Reshaping a minibinder against acyl carrier protein from Photorhabdus luminescens

The surface that the binder covered on Photorhabdus luminescens acyl carrier protein consisted of a helix bearing aliphatic and small polar side chains, the loop after it, and a short, acidic helix. The binder, a helical protein of 94 residues, lay against it mainly through its first and fourth helices. All structures here were predicted, and every change in binding was a computer model's assessment of those structures, with nothing measured.

Target sequence: MNQLEIVARESLVASLTISITAQAISLQENMSDAYGLTSLNKVLFITSLCNKMKIDLSRFTEDDLENMRTLGNVIDILSAHAAT

Starting binder sequence: NLKKEILKLLKKLLKMHLDFLSPADVEKLLKILEEIIENPEMSVEEAFKMVKDFIREASDDNEEYVPKVESILRWIIVAVRYFMKEEEKEEKKQ

Backbone model:
């Protein structure tokens, strides 16, 4: 498991109101439907994750945020931005 | 209401990234961002242009701060626009 996925799982858990372990999070589940992630907490989650991983937040669009439906989506989108 | 939720988000994002700003500069920035929020037809690029003069003044002509402040303010505008769109969707579901 790479560091981005580790930090992403931990950051998501910290942003949720339910009690769940980082290991129990599915990369394929819609975060709002499965874990109750609000749009407010999603914004804060992505902000915190990118700060920890030193990923440039200014490169994201509204469409990028909309496409971040699953944790797998988040990891893929952030990986693509970090590579460029 | 929605406006209050947006202001809470803005204050949290500003505290996370721009806590070096004076209270007066924070108030100026909030007024600019509120105007951007109340004008939903404005593109992210147009909104960023409105904060450009603020960025130069807030950096006190310190070139090291300008890219950092620009990066964060661009993200804040994007994040607020996303939040507004998502809250509109939630209201329609109710």
């Amino acid at each position: 498991m790479n560091q981005l996925e580790i930090v992403a799982r931990e950051s998501l858990v910290a942003s949720l109101t339910i009690s769940i372990t980082a290991q129990a999070i599915s990369l394929q589940e819609n975060m709002s439907d499965a874990y109750g992630l609000t749009s407010l907490n999603k914004v804060l989650f992505i902000t915190s994750l990118c700060n920890k991983m030193k990923i440039d937040l200014s490169r994201f669009t509204e469409d990028d945020l909309e496409n971040m439906r699953t944790l797998g989506n988040v990891i893929d989108i952030l990986s693509a931005h970090a590579a460029t | 209401n929605l406006k209050k939720e947006i202001l809470k988000l803005l204050k949290k994002l500003l505290k996370m990234h721009l806590d070096f700003l004076s209270p007066a500069d924070v108030e100026k920035l909030l007024k600019i961002l509120e105007e951007i929020i109340e004008n939903p037809e404005m593109s992210v690029e147009e909104a960023f242009k409105m904060v450009k003069d603020f960025i130069r003044e807030a950096s006190d002509d310190n070139e090291e701060y300008v890219p950092k402040v620009e990066s964060i303010l661009r993200w804040i505008i994007v994040a607020v626009r996303y939040f507004m769109k998502e809250e509109e969707k939630e209201e329609k579901k109710q």

At the start, the binder's first helix ran along target Leu40, Val43, Leu44 and Thr47. From the fourth helix, Trp75 nestled among target Ile46, Leu57, Phe60 and Leu65 and hydrogen-bonded to Thr47, while Lys85 and Lys89 formed salt bridges with target Glu66. All mutations below are in the binder.

The first mutant combined L13I, Y82W and F83L, and its predicted effect was positive. On the fourth helix, Trp82 gave up the tyrosine's hydrogen bond to target Lys42, made one to Glu66 and extended to Ser39. Leu83 kept the phenylalanine's contacts with target Ser39 and Leu40 and added Val43. On the first helix, Ile13 retained target Thr47 but left Val43. Binder Lys85 also switched to target Glu62. The broad indole and flexible leucine may have fitted the target helix more closely, though neither was tested alone. All three mutations were carried forward.

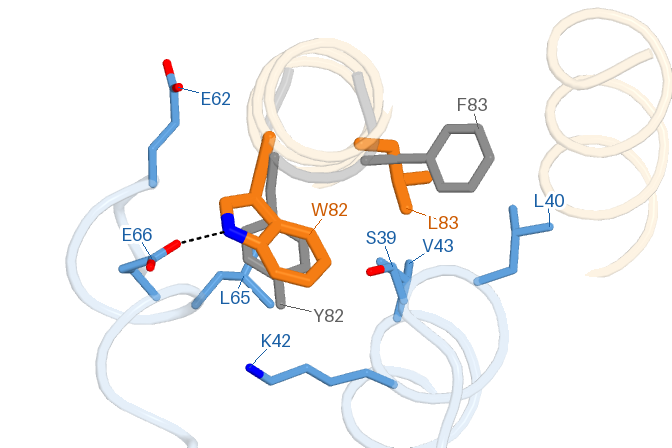
Y82W and F83L beside target Ser39, Leu40, Lys42, Val43 and Glu66, with old side chains gray, new ones orange and target residues blue. Dashes in these pictures mark polar contacts in a single prediction; the text follows the consensus of the predictions, so the two can differ.

I13V, on its own, was expected to reduce affinity. Valine still touched target Thr47, so the contact partner did not explain the loss. Being one carbon shorter than isoleucine, it probably filled the space less completely. Ile13 stayed.

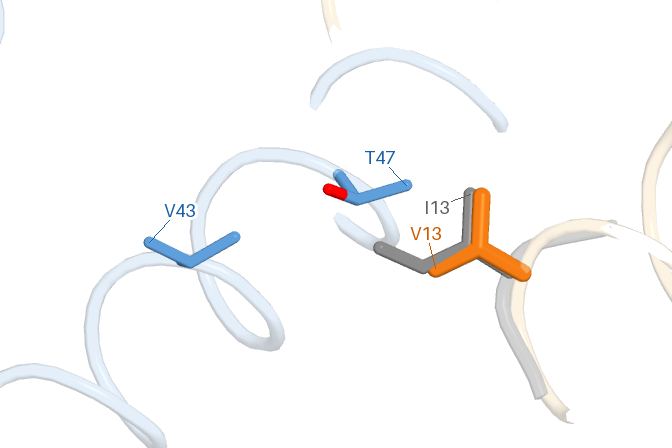
I13V near target Val43 and Thr47.

Together, I6V, I13G and L83F were expected to hurt badly. Val6 lost a faint contact with target Leu40, Gly13 lost Thr47, and Phe83 lost Val43. Binder Leu9 also parted from target Val43. Glycine leaves a gap and tends to destabilize helices, making it a plausible cause, but the other mutations may have contributed. The set was discarded.

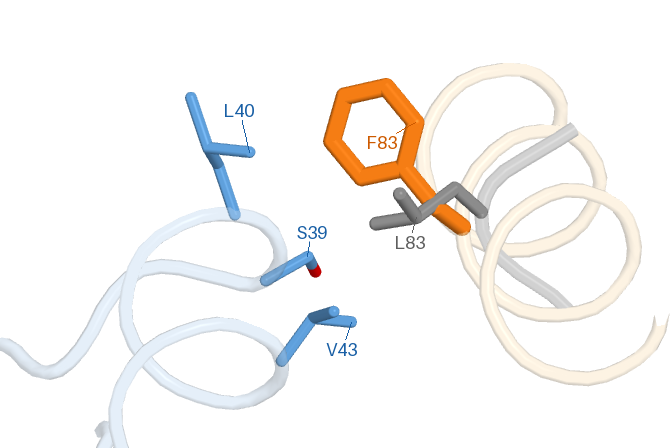
L83F beside target Ser39, Leu40 and Val43.

For I6V, K12E and W82Y, the predicted effect was negative, and none was kept. Tyr82 recovered the hydrogen bond to target Lys42 but lacked the tryptophan's bond to Glu66 and its contact with Ser39. Val6 still grazed target Leu40, while Glu12 lost the lysine's light touch on Leu44. The smaller ring may have covered the site less well, and replacing lysine with glutamate may have been unfavorable near an acidic target.

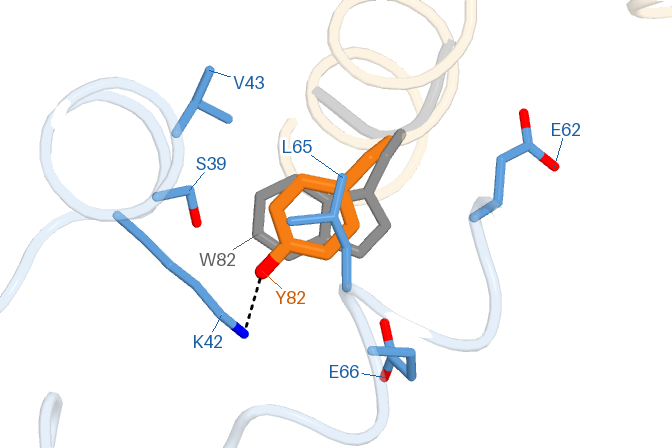
W82Y among target Ser39, Lys42, Val43, Leu65 and Glu66.

The mutant with L2E, M16L and R74Y was predicted to leave affinity about the same and was not adopted. Glu2 lost a marginal contact with target Leu40, and Leu16 lost the methionine's loose contacts with Leu44, Thr47, Ser48 and Asn51. Tyr74 rested against target Ser58, as arginine had. These peripheral contacts apparently contributed little.

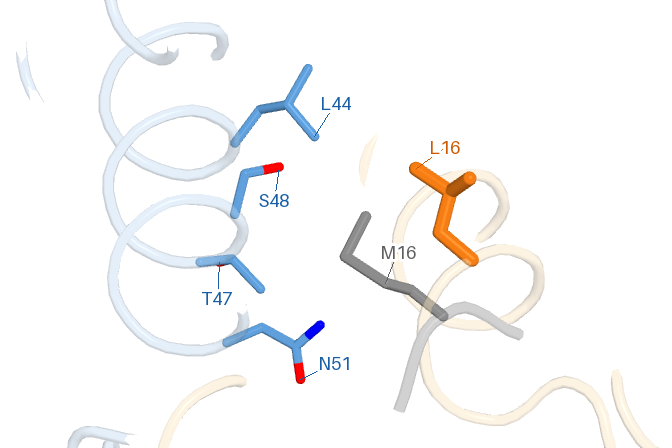
M16L near target Leu44, Thr47, Ser48 and Asn51.

R81A, L83T and K85N were expected to reduce affinity sharply. Ala81 no longer reached target Glu62, and Asn85 lost the salt bridge to the same residue. Thr83 only brushed target Ser39 and Leu40 and left Val43. The fourth helix had given up both positive charge and hydrophobic bulk, either of which could account for the decline, and the mutant was set aside.

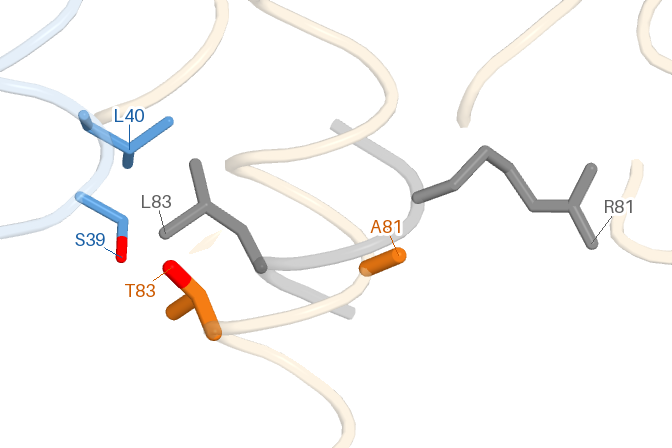
L83T and R81A with target Ser39 and Leu40, the old binder overlaid on the new pose.

The combination of L2K, L83F and K89N was expected to hurt. Lys2 lost the slight contact with target Leu40, Phe83 again missed Val43, and Asn89 gave up the salt bridge to Glu66. Since position 2 had already changed in a neutral mutant, the other two were likelier causes. The best design so far was unchanged.

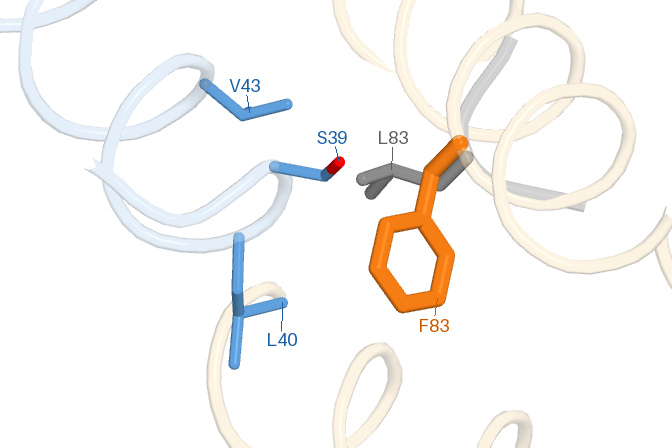
L83F against target Ser39, Leu40 and Val43.

The single mutation H17E was expected to enhance affinity. On the first helix, glutamate lay against target Thr47 and Asn51 just as histidine had, with no new salt bridge. Elsewhere, binder Leu9 gained contact with target Leu40, and Met16 with Ser48. Glutamate favors helices and suits a polar edge, so it may have helped this helix settle. Glu17 was carried forward.

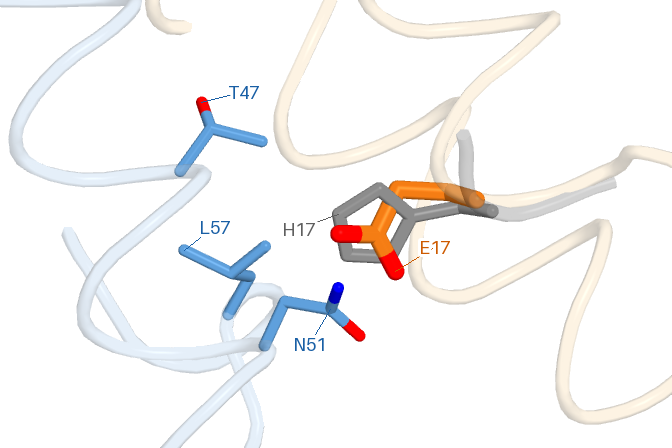
H17E near target Thr47, Asn51 and Leu57.

With E17M, V78A and A79M, the predicted effect was negative. Met17 kept target Thr47 but traded Asn51 for Leu57. Ala78 made only glancing contacts where valine had sat against target Thr61 and Glu62, and Met79 touched Val43, as alanine had. A cavity at position 78 or crowding at 79 could explain the result, as could the loss of the glutamate. None was retained.

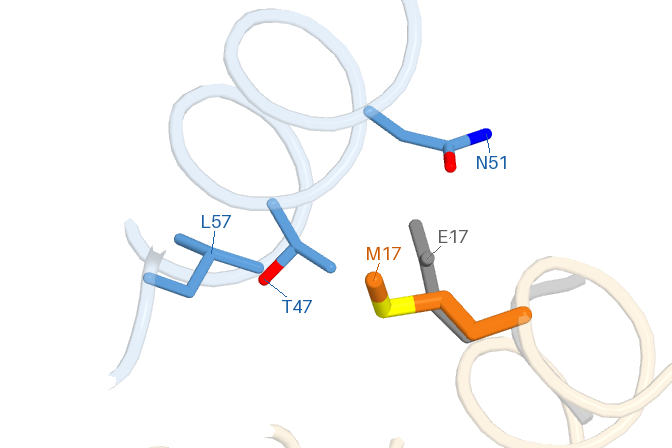
E17M near target Thr47, Asn51 and Leu57.

L9A was expected neither to help nor to hurt appreciably. Alanine lost target Val43 but kept Leu40 and Leu44, and binder Ile13 picked up Leu44. A large side chain therefore seemed unnecessary here, although Leu9 remained in the best design so far.

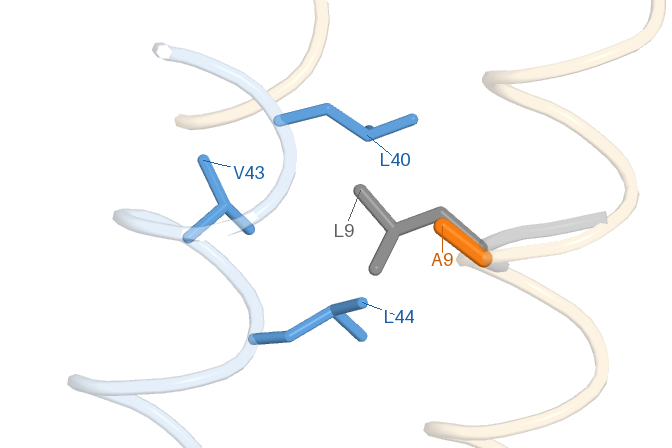
L9A facing target Leu40, Val43 and Leu44.

The predicted effect of E17W, S71A and R81H was roughly neutral, and they were not kept. Trp17 added target Cys50 and Leu57 to its contacts and hydrogen-bonded to the Thr47 backbone. Meanwhile, Ala71 lost a hydrogen bond to target Asp56, and His81 lost the salt bridge that arginine now made with Glu62. The extra packing may have offset the lost polar interactions.

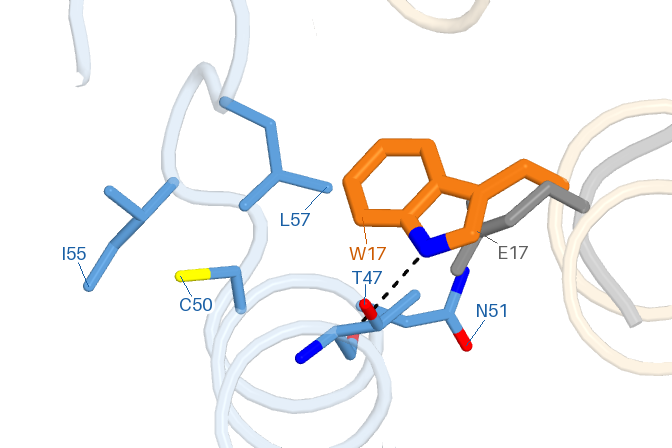
E17W among target Thr47, Cys50, Asn51, Ile55 and Leu57.

E5W also left predicted affinity essentially unchanged. Tryptophan leaned on target Leu40, as glutamate had, and found no further partner. Added bulk seemed to offer little at this end of the first helix, so Glu5 stayed.

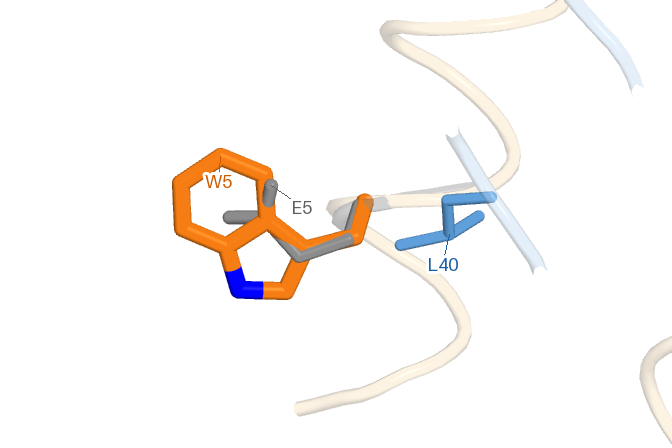
E5W beside target Leu40.

The next mutant, carrying L9V, V80I and K85R, was expected to help. Arg85 formed salt bridges with both target Glu62 and Asp63, whereas lysine had paired only with Glu62. Val9 kept target Leu40 and Leu44 but lost Val43, and position 80 made no lasting target contact with either side chain. Arginine's broad guanidinium group can span neighboring carboxylates, which offered the clearest explanation, though it was not isolated. All three were carried forward.

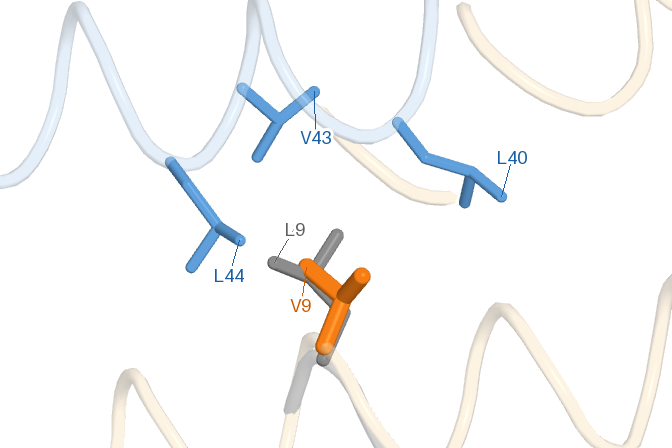
L9V facing target Leu40, Val43 and Leu44.

E5D, V44Q and A79S were expected to reduce affinity. Asp5 still met target Leu40 and Ser79 still met Val43, while Gln44, on the binder's third helix, gained a hydrogen bond to target Glu62. Binder Met16 lost target Ser48. These contacts did not readily explain the decline. A hydroxyl against hydrophobic Val43 may have been costly, and both serine and aspartate favor helices less than the residues they replaced. The mutant was dropped.

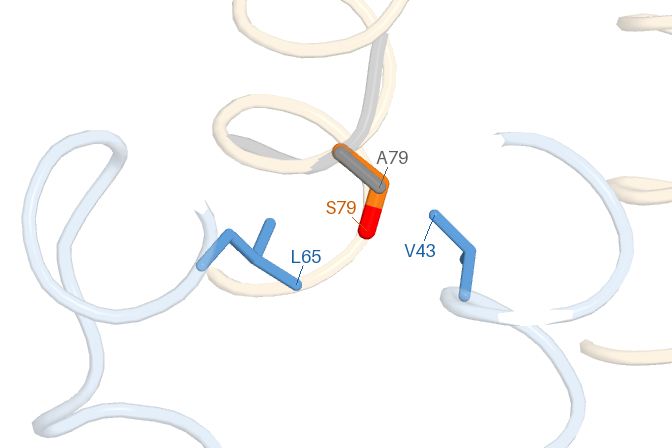
A79S near target Val43 and Leu65.

For I13A, R81W and R85A, the predicted effect was strongly negative. The complex could not be modelled reliably, so no new contacts could be described. The mutations removed the isoleucine that had rested on target Thr47 and the arginines that had paired with Glu62 and Asp63. Weakening both binding helices at once was probably too much, and all three were rejected.

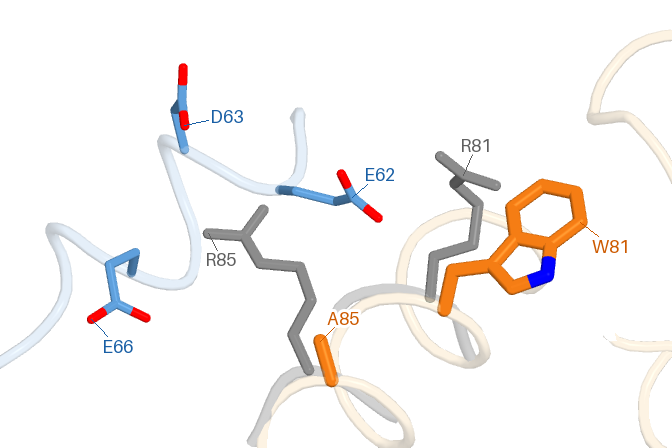
R85A and R81W with target Glu62, Asp63 and Glu66.

K12Q, V69M and W75F produced little change in expected affinity and were not adopted. Phe75 kept the contacts with target Ile46, Leu57, Phe60 and Leu65 but could not hydrogen-bond to Thr47. Gln12 touched target Leu44, like lysine, and position 69 stayed off the interface. Filling the hydrophobic pocket seemed to matter more than the indole's hydrogen bond, although a new bond from binder Ser71 to the target Ser58 backbone may have compensated.

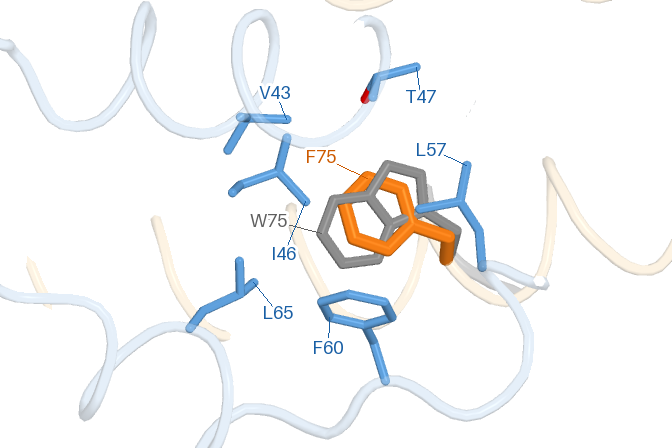
W75F among target Val43, Ile46, Thr47, Leu57, Phe60 and Leu65.

Pairing K4E with V69M was expected to enhance affinity, and both were kept. Neither position made lasting contact with the target before or after, so contacts did not explain the gain. V69M had appeared in the preceding neutral mutant, which hinted at a role for K4E, perhaps through charge balance along the lysine-rich first helix, but neither was tested alone.

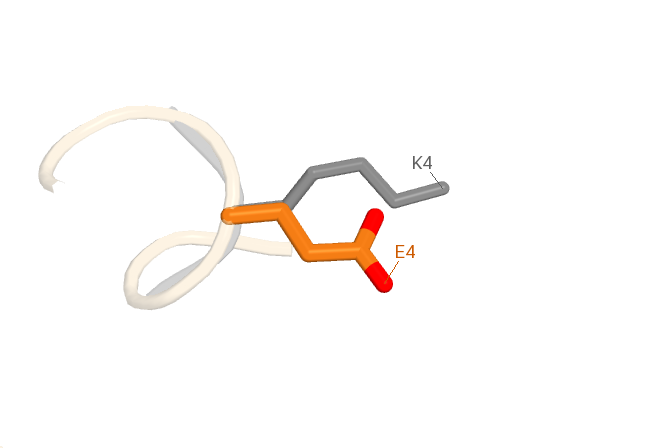
K4E, with no target residue close enough to be drawn.

That mutant was the best overall, with a confidently modelled interface and a large predicted improvement over the start. It carried K4E, L9V, L13I, H17E, V69M, V80I, Y82W, F83L and K85R.

Final binder sequence: NLKEEILKVLKKILKMELDFLSPADVEKLLKILEEIIENPEMSVEEAFKMVKDFIREASDDNEEYVPKMESILRWIIVAIRWLMREEEKEEKKQ

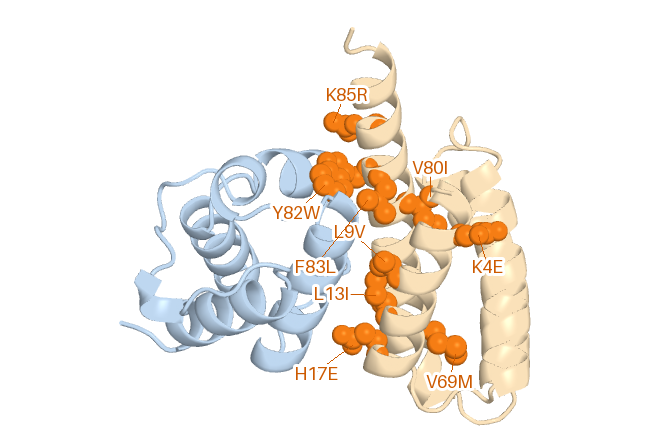
The final complex, with the target pale blue, the binder pale orange and side chains that differ from the start as orange spheres.

For this target, the predictions favored a hydrophobic center with basic residues along one side. The pocket formed by target Ile46, Leu57, Phe60 and Leu65 accepted an aromatic residue, tryptophan or phenylalanine, at binder position 75. Around target Val43, the better designs had Trp82, which also hydrogen-bonded to Glu66, along with Leu83 and a small, nonpolar Ala79. They held Val78 against target Thr61 and Glu62, and met the acidic Glu62, Asp63 and Glu66 with Arg81, Arg85 and Lys89. Most of these preferences came from combined mutations.

Single mutations gave firmer evidence on the first helix, where the predictions favored isoleucine over valine at position 13, against target Thr47, and glutamate over histidine at 17, beside Asn51. Positions 5 and 9 tolerated large changes in size. The predictions argued against shrinking residue 13, placing phenylalanine or threonine at 83, crowding or adding polarity at 79, and stripping positive charge from the face that meets the target's acidic helix.